Side-chain replacements in a minibinder against HypC

The target is the bacterial hydrogenase isoenzymes formation protein HypC.

Target sequence: MCLGVPGRIEEILNNSPLQRSARVSFGGIVREINLAYVPDAQTGDYVIVHVGVAISVVRENEAQKIFHELEQLVEPITSRGNAE

Starting binder sequence: SPAFEEAVLEELKSLSPEKQREAFLQHMRVLPEKAESMDEKERETFKDHTRAYLRLAEEDPDLGLGITPEQRRAMEDFAQ

The predicted pose of the binder on its target:
Amino acid sequence: MCLGVPGRIEEILNNSPLQRSARVSFGGIVREINLAYVPDAQTGDYVIVHVGVAISVVRENEAQKIFHELEQLVEPITSRGNAE
Amino acid sequence: SPAFEEAVLEELKSLSPEKQREAFLQHMRVLPEKAESMDEKERETFKDHTRAYLRLAEEDPDLGLGITPEQRRAMEDFAQ
Repeated sequence: MCLGVPGRIEEILNNSPLQRSARVSFGGIVREINLAYVPDAQTGDYVIVHVGVAISVVRENEAQKIFHELEQLVEPITSRGNAE
Repeated sequence: SPAFEEAVLEELKSLSPEKQREAFLQHMRVLPEKAESMDEKERETFKDHTRAYLRLAEEDPDLGLGITPEQRRAMEDFAQ
């Protein structure tokens, strides 16, 4: 579907079945993300986030690869379009 | 698992109606992607949540989750 955004789990806030949640870091910006759908995700893990919910767990190198790919889809177009 | 589904339903019932609606909307936004997930544990966990929402809506029709017929059909198809 749409590309997810990679982030790192910094702190589990709630471990209940419905409200499992965590603070997740996205390059310096931290947001509360629902982890109910990735039951095995733990602090230090990287997750792919879509619409405020973690949809999968990935390794750090995979997270960096995805982040790089996202930069290529946006930055080259934005730079060329903005004459930067 | 029926036990996990029940635990989710119990937790849903403990939330305010506003929080229940927020959780439902988020659940429905993710459903298409989870329907295609290859991780069996993620799929089964998501199915338990889906069944819990269906039961919540049936037990409290006045809750106002706003489940459309198409959303209900998608949820039922996925959970089966």

Every structure and outcome described here is a computed prediction, with no experiment behind it.

The first mutant, E11→Y, ranks far lower than the starting design. E11, in the binder's first helix, lies against a target loop, where it hydrogen-bonds to S16 and to the backbone of L18. With tyrosine there, the binder cannot be placed reliably, so no new contacts can be described. A bulky ring is probably a poor substitute for the carboxylate, and the starting design remains the incumbent.

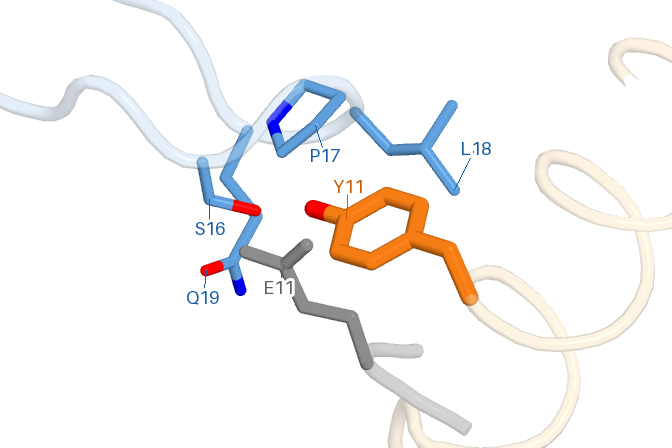
E11→Y beside target S16, P17, L18 and Q19, with the old side chain in gray, the new one in orange and the target's residues in blue. Each close-up shows one of several predicted models, with close polar atoms joined by dashes; the description keeps to bonds found in a majority of the models.

S37→L is predicted to boost binding. The serine, in the second helix, has no stable contact with the target, whereas leucine reaches I55 on a target strand. Nearby, binder M38 picks up target Y37 and binder E42 picks up target V38, although binder K34 loses its hydrogen bond to the I55 backbone. The gain plausibly comes from covering more nonpolar surface. This mutant becomes the incumbent.

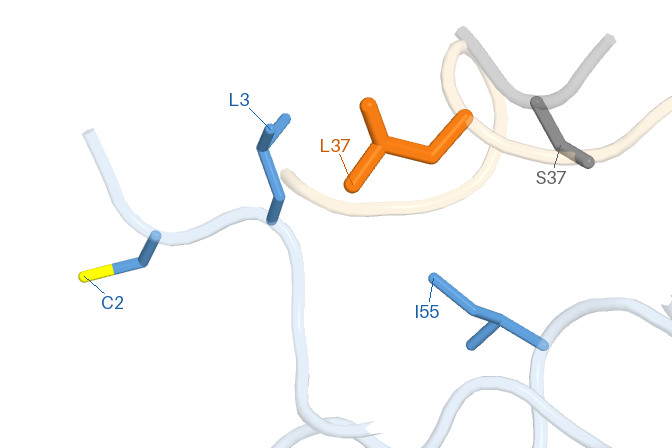
S37→L with target C2, L3 and I55, the old binder overlaid on the new pose.

With K34→M, the ranking stays about level. The lysine, also in the second helix, rests against target H50, and methionine lies against target V53 and I55 instead. One patch of contact seems to be traded for another of similar worth, and K34 stays.

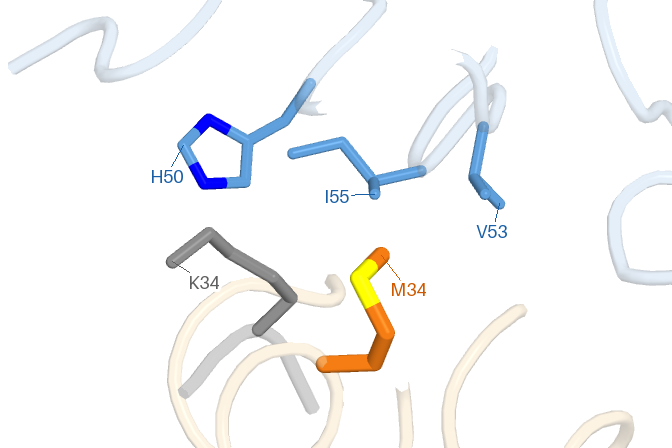
K34→M near target H50, V53 and I55.

E42→P brings a predicted gain. Near the start of the third helix, glutamate touches target V38 and S56, while proline nestles against target Y37, V38 and I55. Binder D39, in the preceding loop, now forms a backbone-to-backbone hydrogen bond with I55 and touches S56. Binder V8 gains target P17, while binder H27 and V30 let go of target Y37. Proline is well tolerated in a helix's first turn, and its rigid, nonpolar ring may both suit this patch and steady the loop. The incumbent now carries S37→L/E42→P.

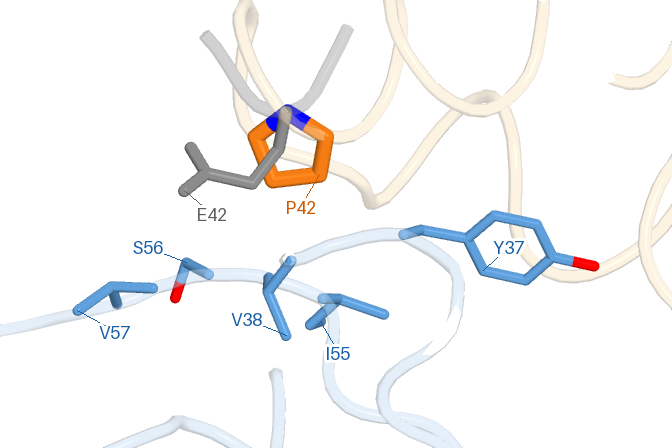
E42→P among target Y37, V38, I55, S56 and V57.

The replacement F46→Y makes no appreciable difference to the ranking. Either ring, projecting from the third helix, lies against target Y37, and the added hydroxyl finds no partner on the target. Binder H27 recovers its hydrogen bond to Y37 without evident benefit. The incumbent keeps F46.

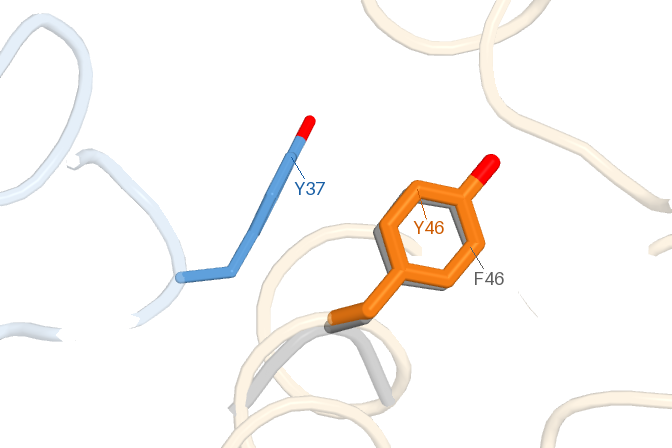
F46→Y next to target Y37.

M38→Y is predicted to diminish binding. From the loop between the second and third helices, methionine touches both Y37 and I55 of the target, but tyrosine retains only I55. Binder K34 also loses target H50 and V51, and binder V8 loses target P17, though binder H27 returns to Y37. A flexible chain probably fits between Y37 and I55 more easily than a broad ring, so M38 is retained.

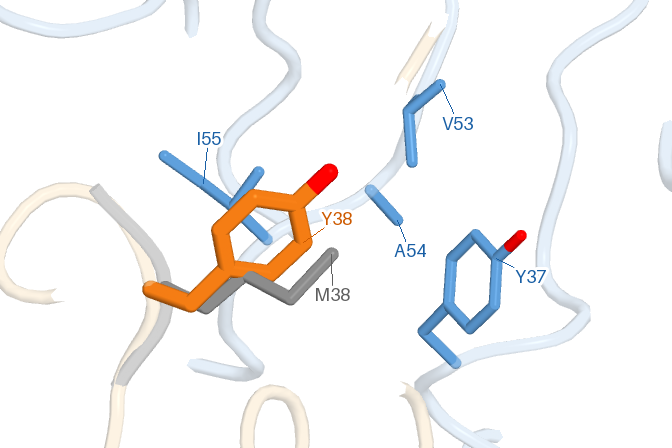
M38→Y with target Y37, V53, A54 and I55.

For E33→A, the prediction is essentially unchanged. This second-helix glutamate hydrogen-bonds to target H50 in the starting design, but in the incumbent it has no persistent contact, and neither does alanine. Trimming it apparently removes nothing the interface uses. The replacement is not adopted.

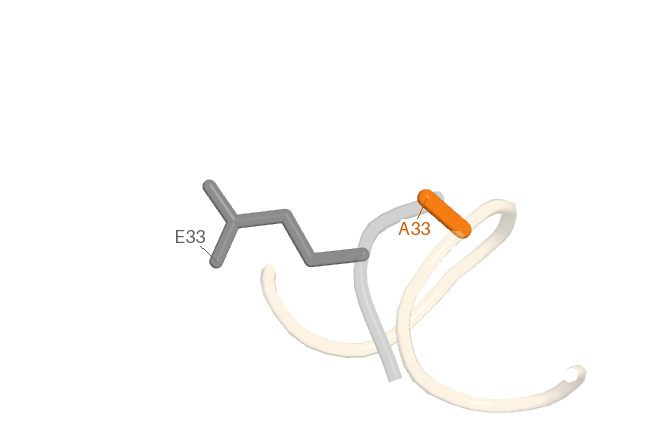
E33→A, with no target residue close enough to be drawn.

The mutant S16→P ranks alongside the incumbent. Binder position 16 lies in the loop after the first helix, where neither serine nor proline engages the target. Any stiffening of this loop seems to matter little to the interface, and the serine stays.

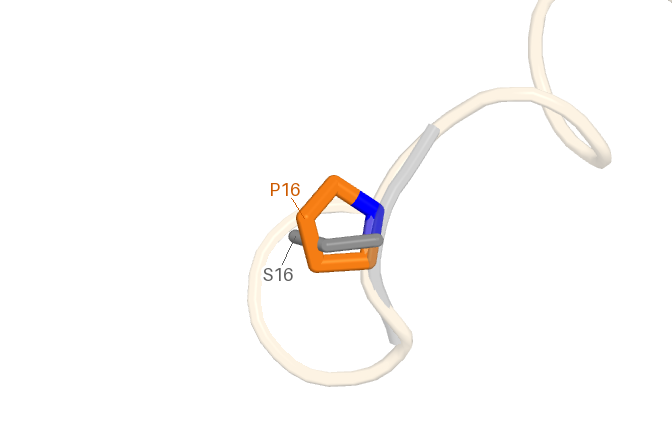
S16→P in the binder, with no target residue near enough to show.

A large predicted loss follows H49→Y. The histidine, in the third helix, sits against target L18 and Y37. Tyrosine keeps both, reaches target P17 and A36, and hydrogen-bonds to the backbone of each. The first helix shifts its contacts, however: binder F4 loses target P39, and binder A7 and V8 lose P17, while binder E11 and L15 gain contact with P17 and L18, respectively. The longer side chain may wedge that helix out of place, which would explain how a residue can make more contacts while the design fares worse. H49 is kept.

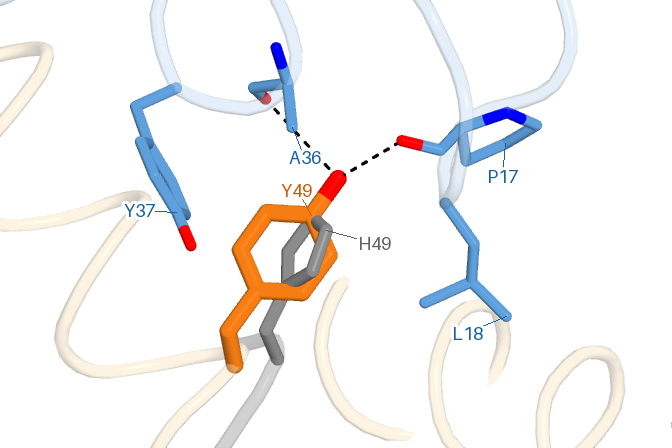
H49→Y amid target P17, L18, A36 and Y37.

E11→L ranks far below the incumbent. Leucine lies against target P17 and L18, but it cannot make glutamate's hydrogen bonds to target S16 and the L18 backbone. Binder F4 and A7 also lose their hold on the target, and new contacts from binder L15 and H27 do not make up the deficit. As the tyrosine mutant suggests, this site appears to need specific polar bonds more than nonpolar bulk. Glutamate stays.

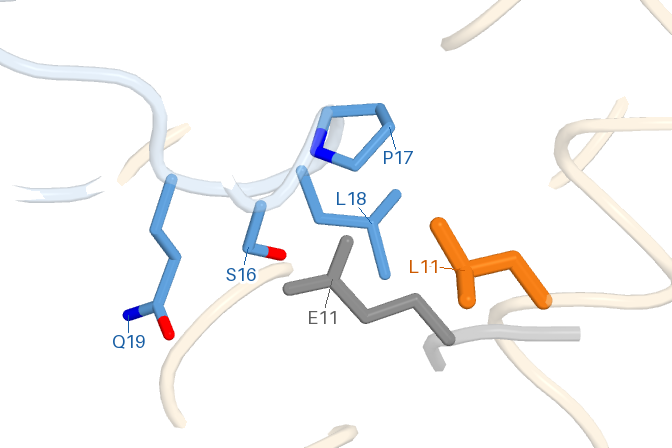
E11→L beside target S16, P17, L18 and Q19.

Predicted binding diminishes with M38→I. Where methionine spans target Y37 and I55, isoleucine only grazes I55. Binder K34 and L37 both lose target H50, and K34 also loses V51, although binder D39 adds a hydrogen bond to target S56 and binder H27 regains Y37. Isoleucine and tyrosine both fail to hold Y37, which suggests that methionine's long, unbranched shape matters and that hydrophobicity alone is insufficient. The incumbent is unchanged.

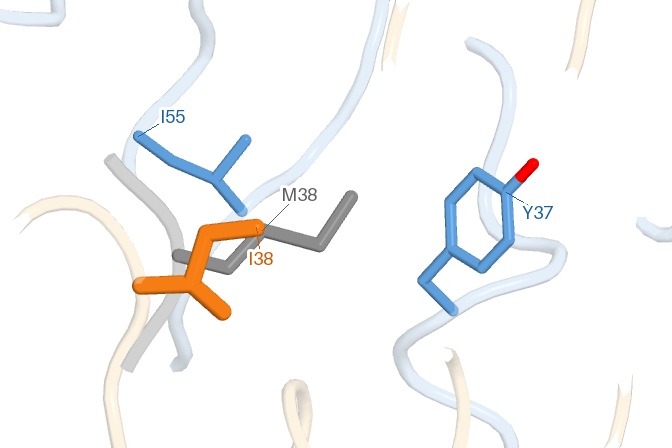
M38→I near target Y37 and I55.

F4→L has a roughly neutral effect on the ranking. Phenylalanine, early in the first helix, leans on target P17 and P39, and the smaller leucine just brushes them. Since so little changes when these contacts fade, they probably contribute only modestly. F4 is carried forward.

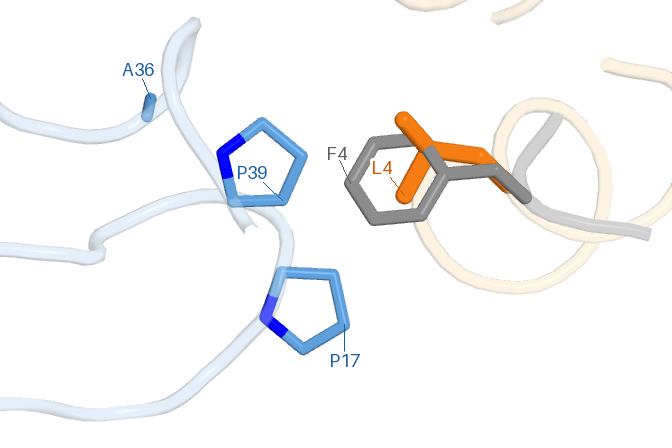
F4→L with target P17, A36 and P39.

The replacement E11→Q gives a predicted loss. Glutamine touches target S16 and L18 but makes neither of glutamate's hydrogen bonds. Other contacts appear, including a hydrogen bond from binder H49 to the backbone of target A36, without rescuing the mutant. Glutamine is nearly the same size as glutamate, so the likely difference is the charged carboxylate, which accepts hydrogen bonds at both oxygens. The loss is smaller than with tyrosine or leucine, perhaps because shape and polarity are better preserved. E11 remains.

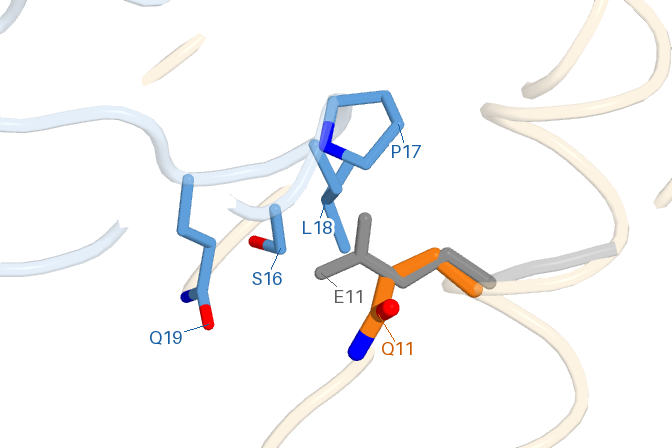
E11→Q against target S16, P17, L18 and Q19.

H49→V is predicted to diminish binding greatly. Valine still touches target Y37 but no longer reaches L18. Binder V8 loses target P17 and binder P42 loses Y37, even as binder H27 regains that tyrosine. With valine apparently too short and tyrosine too long, histidine seems the right size to bridge the two target loops, and it is retained.

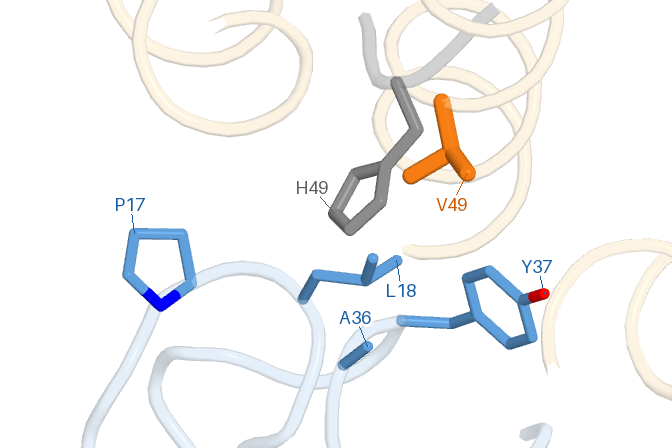
H49→V among target P17, L18, A36 and Y37.

D39→Q leaves the ranking about where it is. Both loop residues touch target S56 and make the backbone-to-backbone hydrogen bond with target I55, which does not require a particular side chain. Glutamine adds a hydrogen bond to the backbone of target V57, but this may do little more than replace a bond to water. The incumbent keeps D39.

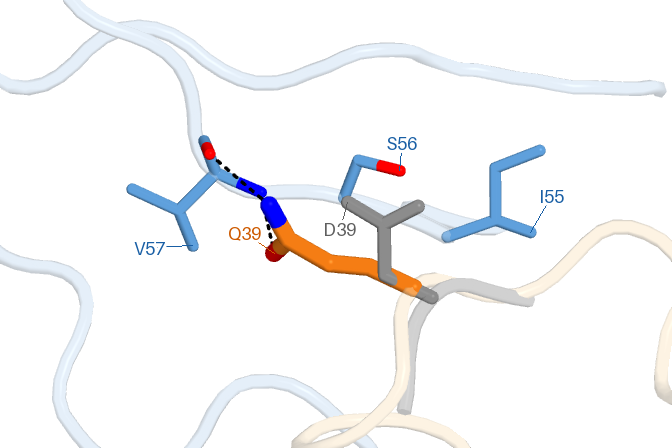
D39→Q alongside target I55, S56 and V57.

K34→R yields neither a clear predicted gain nor a loss. In the incumbent, lysine now lies across target H50, V51 and V53, and arginine covers the same residues. Together with the earlier methionine mutant, this suggests that a long, flexible side chain serves here whether or not it is charged. K34 stays.

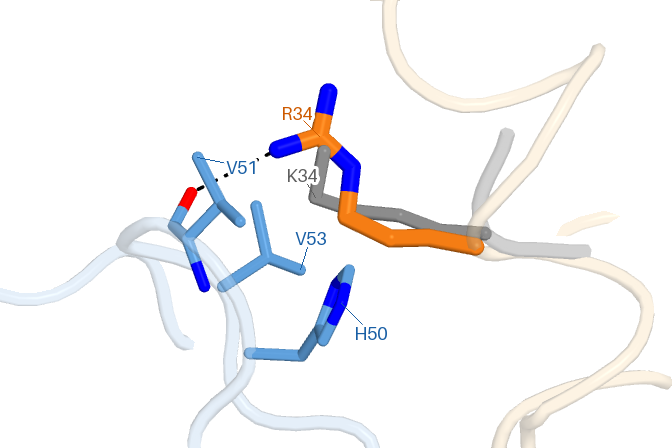
K34→R over target H50, V51 and V53.

The best design overall is S37→L/E42→P. It ranks far higher than the starting design, and its interface is predicted with confidence.

Final binder sequence: SPAFEEAVLEELKSLSPEKQREAFLQHMRVLPEKAELMDEKPRETFKDHTRAYLRLAEEDPDLGLGITPEQRRAMEDFAQ

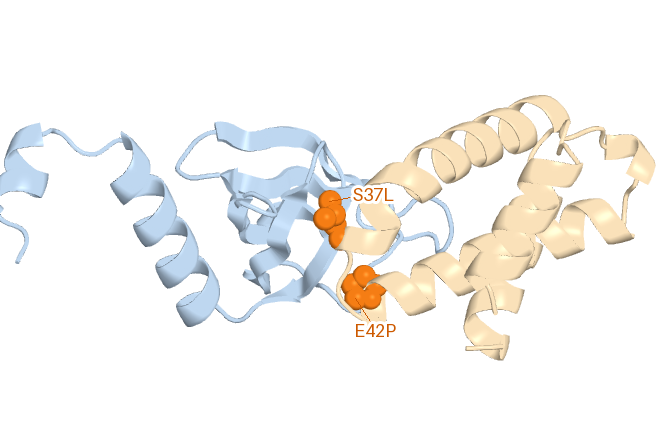
The whole final complex, with the target in pale blue, the binder in pale orange and the side chains that differ from the start as orange spheres.

Against HypC, the predictions favor a binder that combines precise polar anchoring with well-fitted nonpolar contact. Binder position 11 calls for glutamate, hydrogen-bonded to target S16 and the L18 backbone, and position 49 for histidine, bridging target L18 and Y37. Position 38 favors flexible methionine between target Y37 and I55. The predicted gains come from leucine at binder position 37, which ends up against target H50, and proline at 42, against target Y37, V38 and I55. Supporting these are the binder's backbone hydrogen bond from position 39 to target I55, an aromatic ring at 46 beside target Y37, and an untested salt bridge from binder K41 to target D40.

Binder positions 4, 16, 33, 34, 39 and 46 tolerate the replacements tried, without a predicted advantage. The predictions weigh against removing the carboxylate at 11, putting a larger ring or a short side chain at 49, and placing an aromatic or β-branched residue at 38. They also give little reason to pursue an extra hydrogen bond for its own sake, especially where making it disturbs neighboring contacts.